# A minibinder for a PqqD family protein, substitution by substitution

A phenylalanine lies on a strand of the target, a PqqD family protein from the PVC group, with valines and a glutamate nearby. Two helices of a 93-residue minibinder meet its ring. All structures and binding effects described here are computed, not measured.

Target sequence: MRGRYFVTEKDPRYRRAASAVKRSVAGEVFLVPVTNGVADVMSLYVLNPTAEVIWDLLEEPRSLNEICEHIRQVTGEAGAHVREDCCNFLNQLEELGLVERA

Starting binder: NLLKKFEELHNSPSPFFGIKKLEFGEGLSKNDYLVYRAIRYALKAYVRAYVNGESLENADKIAKIAEKIYNKAKKGEEDVEEEFKEIEKLLSQ

Predicted structure:
């Protein structure tokens, strides 16, 4: 059973807030939110490769630590900035309505 | 410039993670407009297949045509009417 009181925490959890279709076209990765079985083509997003990895990870809810560990593993990046970059990106996804706290 | 935005996102050294919302607005070049339209058609076909539980065959065909339009646009080629006619035919199925 998950805790209900997450005002400030070291390891927040995230999940996808919307259904979306992800596809590669012409070597670019696109994400299209789907609402009520209809594509919101006015909300078309392009992801770079590392952003795609995070989006794919969120097929299931994940904690920030789980996301950071996976990014370090698949990119080989060991720098202290990985956590900050992940956190900033997840905040950006929340602002776009694509991701929410779980 | 849409093509430039794609290059900037794909090749940017910062931020490490990149996402951009694509918006159609005034001032797009003809080639940017054609690429944007082709990509939207391909994604519309994929979403239709996803929502309806259908085969991806037509959507994959449209995506290949959209890639051809994209490659033409990168070379500065603007004559893509036959490509769009084929896309529209596949979408009507």
């Amino acid at each position: 059973m998950r805790g209900r009181y997450f005002v400030t925490e070291k390891d927040p959890r995230y999940r996808r807030a919307a259904s979306a279709v992800k596809r590669s076209v012409a070597g670019e990765v696109f994400l299209v939110p789907v609402t009520n079985g209809v594509a919101d083509v006015m909300s078309l997003y392009v992801l770079n490769p590392t952003a795609e990895v995070i989006w794919d990870l969120l097929e299931e809810p994940r904690s920030l630590n789980e996301i950071c560990e996976h990014i370090r593993q698949v990119t080989g990046e060991a720098g202290a900035h990985v956590r900050e970059d992940c956190c900033n990106f997840l905040n950006q996804l929340e602002e776009l309505g694509l991701v929410e706290r779980a | 410039n849409l093509l430039k935005k794609f290059e900037e996102l794909h090749n940017s050294p910062s931020p490490f993670f990149g996402i951009k919302k694509l918006e159609f607005g005034e001032g797009l070049s003809k080639n940017d407009y054609l690429v944007y339209r082709a990509i939207r058609y391909a994604l519309k076909a994929y979403v239709r297949a996803y929502v309806n539980g259908e085969s991806l065959e037509n959507a994959d065909k449209i995506a290949k045509i959209a890639e051809k339009i994209y490659n033409k646009a990168k070379k500065g080629e603007e004559d893509v009417e036959e490509e769009f006619k084929e896309i529209e035919k596949l979408l009507s199925q």

That ring, target Phe30, touches binder Phe6, Leu22, Ile39 and Leu43. A short binder strand pairs with the target backbone around Val46, while binder Phe17 and Ile19 reach the target's helices. Each trial alters the parent sequence, meaning the best binder so far, and only improvements are carried forward.

## Trial 1: p.Lys21Pro and p.Leu91Ile

The pair p.Lys21Pro and p.Leu91Ile is predicted to be neutral. On the binder strand, proline keeps lysine's contact with target Tyr45 but loses Ser43. Position 91, in helix 4, has no lasting contact with the target either way.

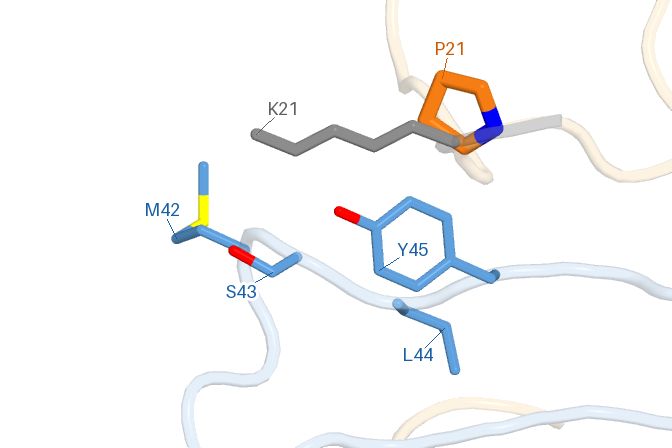
The p.Lys21Pro site, with the old side chain gray, the new one orange and target residues, including Ser43 and Tyr45, blue. These views use one predicted model apiece and draw its polar contacts as dashes; a bond that most other predictions lack is treated as absent in the text.

## Trial 2: p.Ile39Phe and p.Glu67Phe

With p.Ile39Phe and p.Glu67Phe, predicted binding is greatly reduced. Binder Ile39, in helix 2, rests against target Phe30, and Glu67, in helix 3, against target Ala26. The variant cannot be placed reliably, perhaps because one or both new rings crowd the interface.

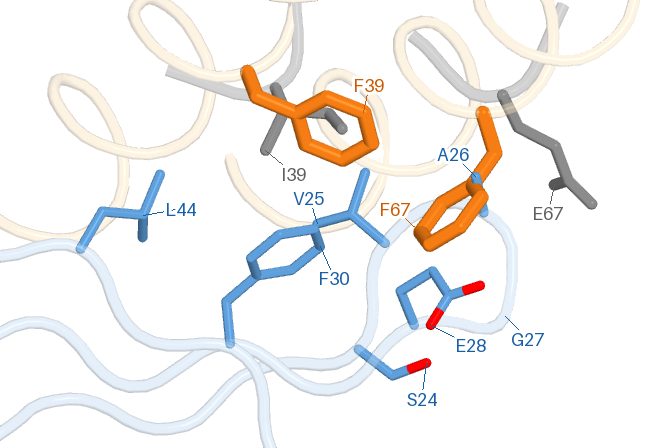
Substitutions p.Ile39Phe and p.Glu67Phe, overlaid on the parent pose near target Val25, Ala26 and Phe30.

## Trial 3: p.Ile39Glu and p.Ala63His

Combining p.Ile39Glu with p.Ala63His brings a large predicted loss, and the binding geometry becomes uncertain. Glutamate would put a charge against target Phe30, while histidine adds bulk where binder Ala63 grazes target Val25. Either could be responsible.

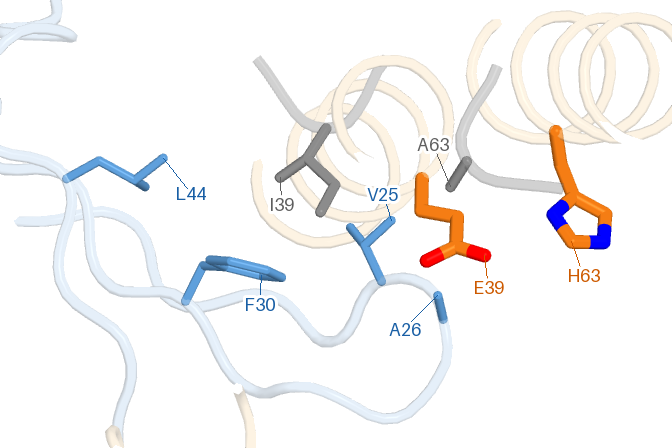
Substitutions p.Ile39Glu and p.Ala63His, overlaid on the parent pose near target Val25 and Phe30.

## Trial 4: p.His10Arg and p.Phe16Met

Together, p.His10Arg and p.Phe16Met are predicted to be beneficial, and both enter the parent sequence. In helix 1, histidine only brushes target Pro49, whereas the longer, positive arginine forms a salt bridge with target Glu28. In the binder loop, methionine keeps the backbone hydrogen bonds to target Asn48 and Thr50, adds one to Asp85, and shifts its packing from Thr50 and Ile71 toward Glu77, His81 and Val82. Charge pairing is a plausible cause, but neither substitution is tested alone.

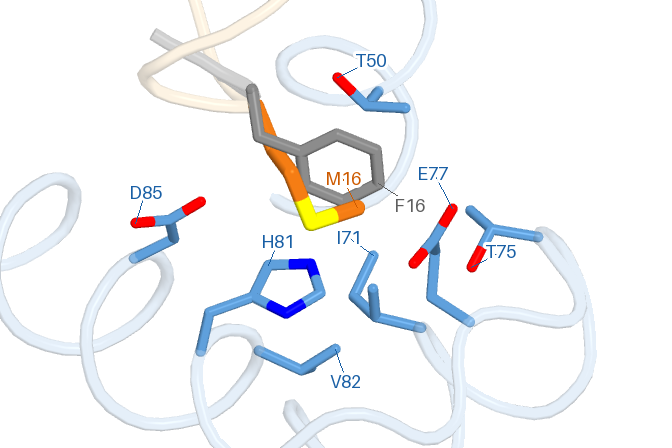
The p.Phe16Met site among target Thr50, Thr75, His81 and Asp85.

## Trial 5: p.Asn31Leu and p.Tyr70Lys

The variant with p.Asn31Leu and p.Tyr70Lys scores above the parent sequence and replaces it. Binder Tyr70, in helix 3, touches target Ala26 and hydrogen-bonds to Glu28. Lysine keeps the Ala26 contact, bonds to that residue's backbone and forms a salt bridge with Glu28. Binder Ile39, Leu43 and Tyr46 also settle against target Val25. Position 31 makes no persistent contact, so lysine is the likelier contributor.

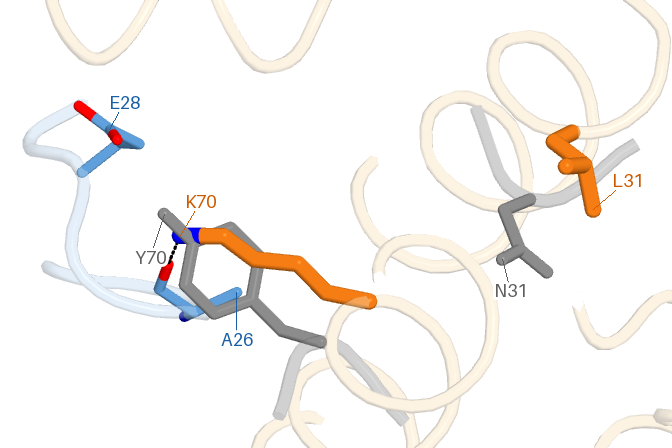
Substitutions p.Tyr70Lys and p.Asn31Leu, shown with target Ala26 and Glu28.

## Trial 6: p.Pro15Lys and p.Phe24Pro

Predicted binding is essentially unchanged by p.Pro15Lys and p.Phe24Pro. Neither loop position engages the target beforehand, and afterward Lys15 merely skims target Asn48. New contacts from binder Tyr50 and Ala63 to target Val34 and Val25, respectively, bring no evident advantage.

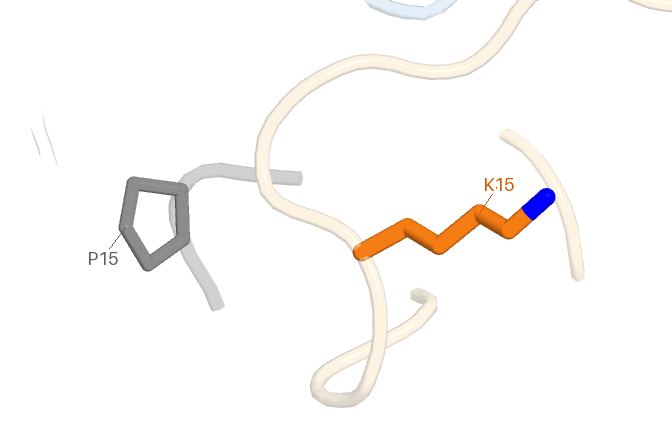
The p.Pro15Lys site, with the old binder superposed on the new pose and no target residue near enough to draw.

## Trial 7: p.Ser12Asn and p.Glu67Lys

A binder carrying p.Ser12Asn and p.Glu67Lys scores about level with the parent sequence. Loop position 12 stays out of the interface. Position 67 leans on target Ala26 with either charge, suggesting that this contact is indifferent to the side chain's tip.

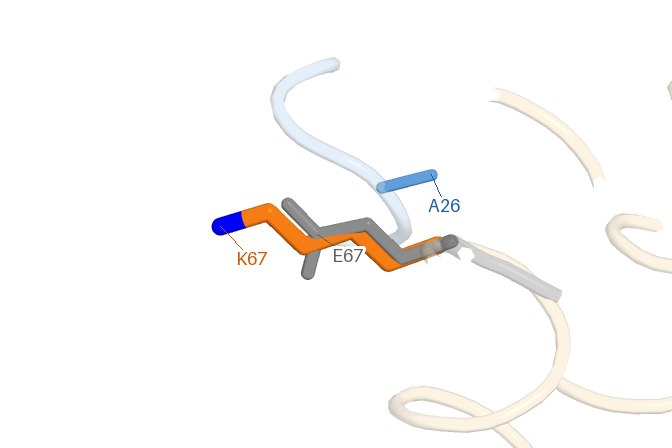
The p.Glu67Lys site beside target Ala26.

## Trial 8: p.Ile39Ser and p.Ala66Asp

Introducing p.Ile39Ser and p.Ala66Asp is predicted to be strongly deleterious, and no dependable complex emerges. Small, polar serine probably cannot cover target Val25 and Phe30 as isoleucine does. Aspartate may also be costly, adding charge where binder Ala66 lightly touches target Val25 and Ala26.

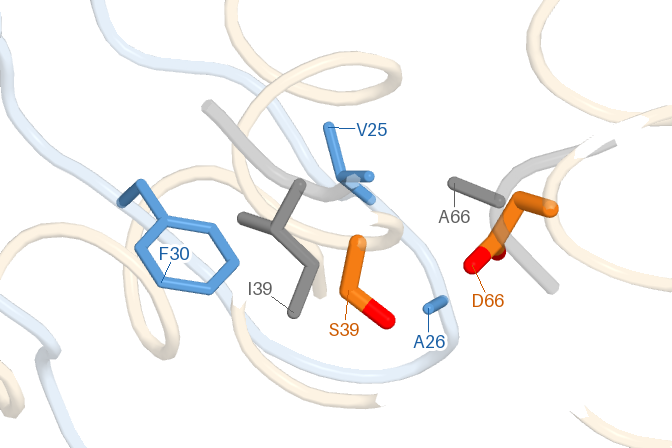
Substitutions p.Ile39Ser and p.Ala66Asp, overlaid on the parent pose near target Val25, Ala26 and Phe30.

## Trial 9: p.Phe17Tyr and p.Leu56Gly

The predicted effect of p.Phe17Tyr with p.Leu56Gly is neutral. Binder Phe17 nestles among target residues including Ile54, Ile71 and Phe89, but tyrosine holds none of these contacts. The loop trades backbone hydrogen bonds at Met16 and Gly18 for bonds from Ser14 to target Asn48 and Asp85, which may compensate. Glycine at 56 loses only a glancing contact with target Arg23.

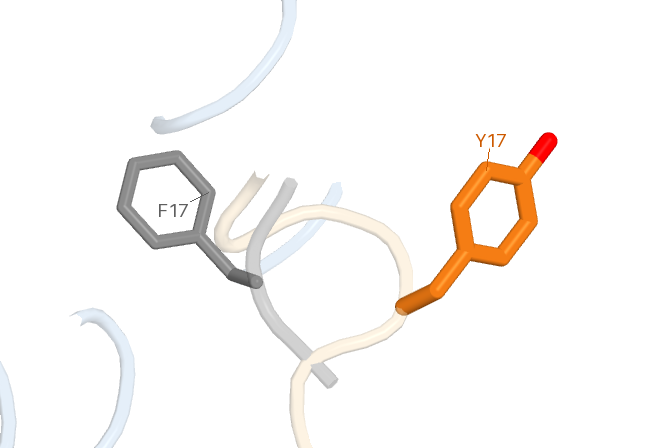
The p.Phe17Tyr site, with the old binder superposed on the new pose and no target residue within drawing range.

## Trial 10: p.Leu43Asn and p.Lys70Glu

With p.Leu43Asn and p.Lys70Glu, the design scores far below the parent sequence and has no trustworthy pose. Polar asparagine replaces a leucine lodged against target Val25, Phe30, Val32 and Leu44, while glutamate reverses the charge facing target Glu28. Both changes plausibly hurt.

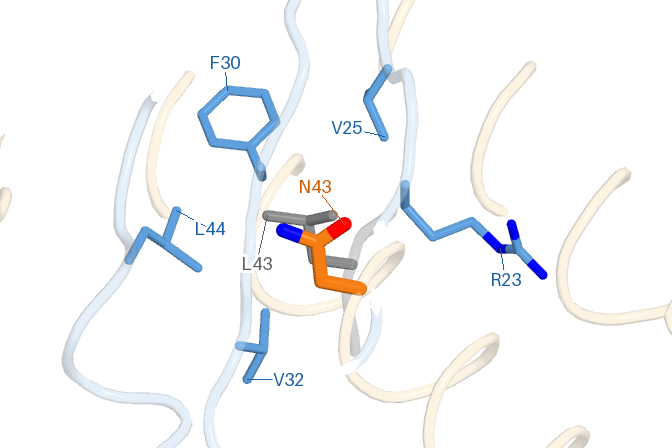
The p.Leu43Asn site among target Val25, Phe30, Val32 and Leu44.

## Trial 11: p.Lys20Arg and p.Lys70Glu

Pairing p.Lys20Arg with p.Lys70Glu gives a large predicted loss. Binder position 20 keeps its backbone bond to target Val46. Glu70, however, loses the salt bridge and the hydrogen bond to target Ala26, and sits near the likewise negative target Glu28. Binder Tyr46 also leaves target Val25. Repulsion is the most likely explanation.

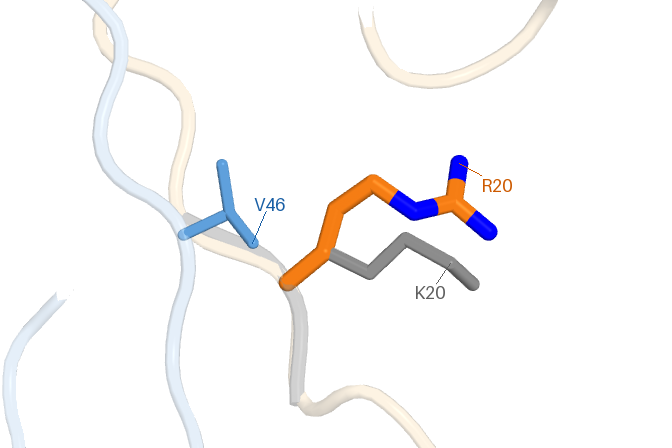
The p.Lys20Arg site beside target Val46.

## Trial 12: p.Leu56Ala and p.Lys70Gly

After p.Leu56Ala and p.Lys70Gly, predicted binding is reduced. Alanine gives up a marginal contact with target Arg23, and glycine forfeits lysine's interactions with target Ala26 and Glu28. The loss is milder than in the Glu70 variants, consistent with removing an attraction without adding a repulsion.

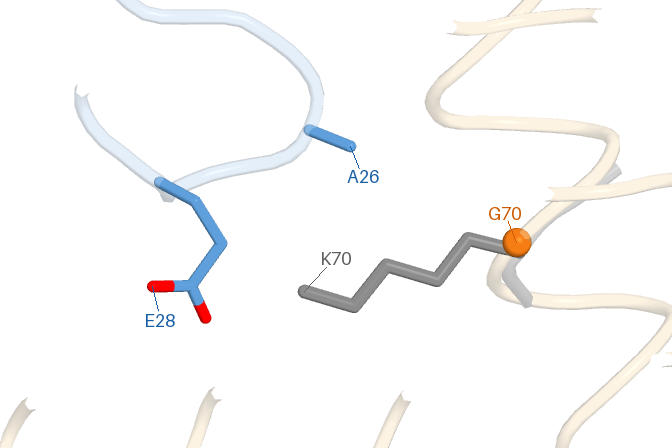
The p.Lys70Gly site with target Ala26 and Glu28.

## Trial 13: p.Phe6Met and p.Lys20Glu

Substitutions p.Phe6Met and p.Lys20Glu leave predicted binding about the same. Methionine, also nonpolar, retains helix 1's contacts with target Glu28 and Phe30, though not Val46. Binder position 20 bonds to target Val46 through its backbone, which probably explains why charge reversal is tolerated.

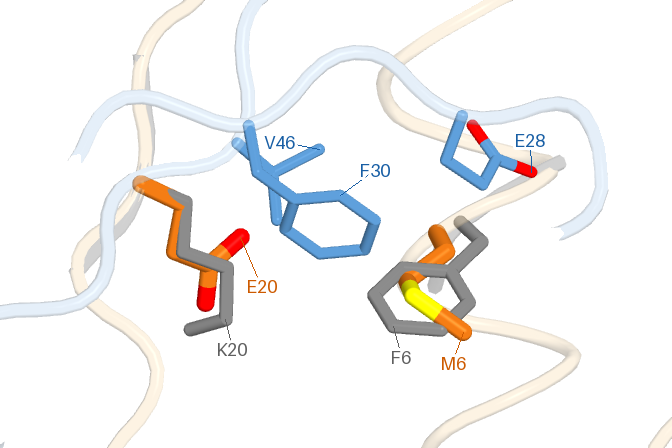
Substitutions p.Phe6Met and p.Lys20Glu near target Glu28, Phe30 and Val46.

## Trial 14: p.Leu9Ala and p.Gly18Gln

Jointly, p.Leu9Ala and p.Gly18Gln are predicted to be neutral. The shorter alanine loses leucine's hold on target Val46 and Leu47. Glutamine preserves the loop's backbone bonds to target Asn48 and adds packing there. The effects may be small or may cancel.

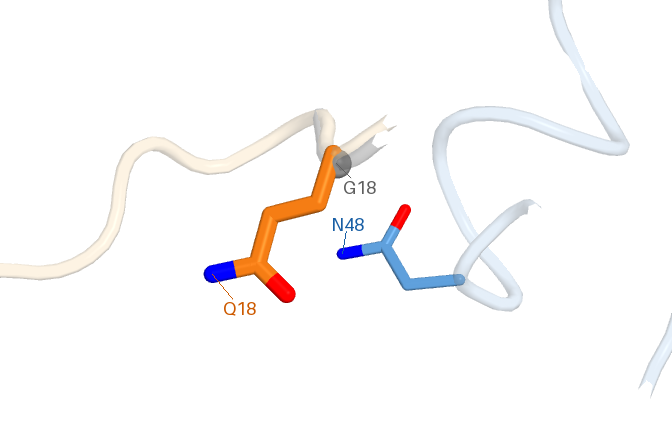
The p.Gly18Gln site beside target Asn48.

## Trial 15: p.Lys20Ser and p.Leu43Val

The combination of p.Lys20Ser and p.Leu43Val yields no clear predicted gain or loss. Serine maintains the backbone bond to target Val46. Of leucine's target partners, valine keeps only Leu44, while binder Leu22 picks up target Phe30. Remaining nonpolar may matter more at position 43 than keeping every contact.

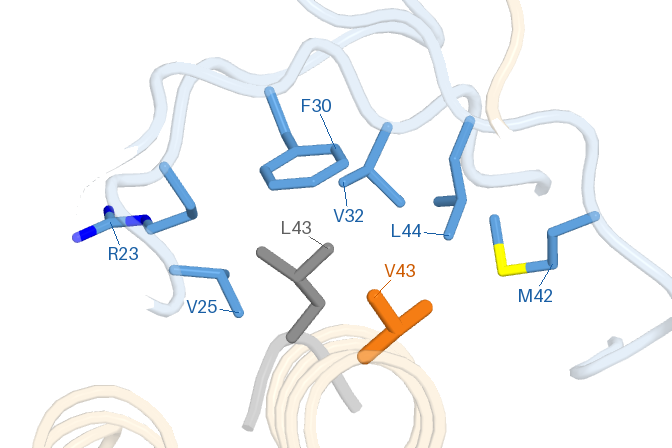
The p.Leu43Val site among target Val25, Phe30, Val32 and Leu44.

## Trial 16: p.Ile19Leu and p.Ala63Gly

With p.Ile19Leu and p.Ala63Gly, predicted binding is effectively unchanged. Leucine, an isomer of isoleucine, meets the same target residues: Tyr45, Leu47, Phe89, Gln92 and Leu96. Binder position 63 remains at the fringe, near target Val25.

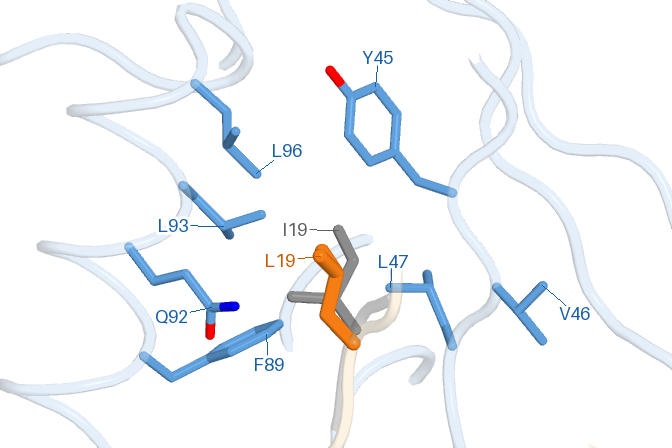
The p.Ile19Leu site among target Tyr45, Leu47, Phe89 and Leu96.

## Trial 17: p.Tyr46Arg and p.Glu67Asp

The pair p.Tyr46Arg and p.Glu67Asp is predicted to be highly deleterious. Binder Tyr46, in helix 2, lies against target Arg23 and Val25. Arginine loses Val25 and brings a like charge close to Arg23, the probable cause, since binder Asp67 still touches target Ala26.

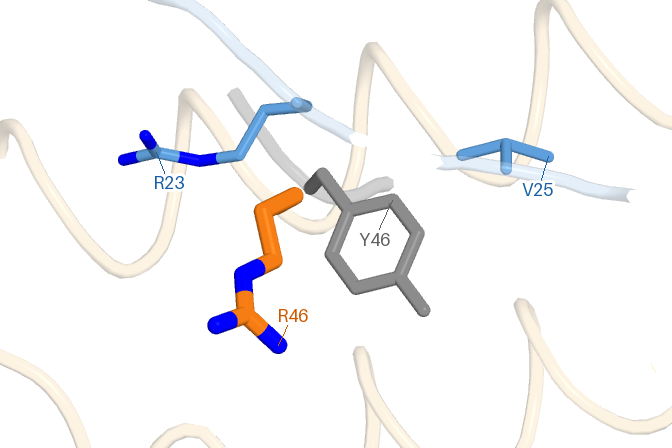
The p.Tyr46Arg site with target Arg23 and Val25.

## The design with p.His10Arg, p.Phe16Met, p.Asn31Leu and p.Tyr70Lys

The best design comes from trial 5. It scores far above the starting binder, and its interface is predicted with confidence.

Final binder: NLLKKFEELRNSPSPMFGIKKLEFGEGLSKLDYLVYRAIRYALKAYVRAYVNGESLENADKIAKIAEKIKNKAKKGEEDVEEEFKEIEKLLSQ

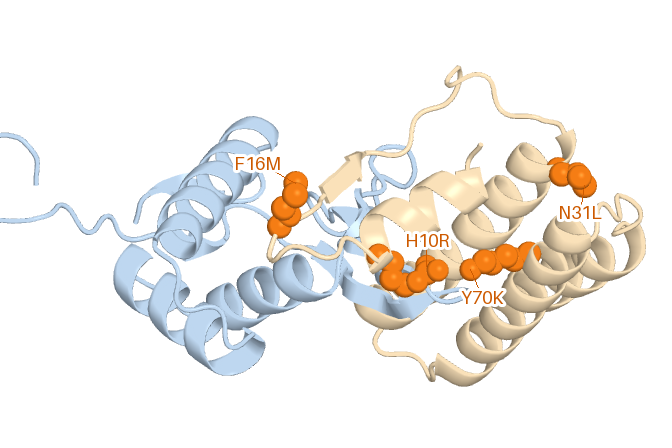
The final complex, with the target pale blue, the binder pale orange and the substituted side chains as orange spheres.

## What the predictions favor

The predictions favor aliphatic side chains at binder positions 39 and 43, over target Val25 and Phe30. Valine is tolerated at 43. Variants with asparagine there, or with an aromatic, acidic or small polar residue at 39, fare much worse, although each carries a second substitution.

Along target Leu44 to Asn48, the modelled binder pairs through its backbone, leaving side chain 20 free to vary, while isoleucine or leucine at 19 covers target Leu47 and Phe89. Binder Phe17 packs extensively, yet a rearranged loop scores similarly without it.

Around this core, the predictions favor complementary charge: Arg10 and Lys70 on the binder facing target Glu28, and uncharged Tyr46 against target Arg23. They disfavor glycine at binder position 70 and, more strongly, a negative charge at 70 or a positive one at 46.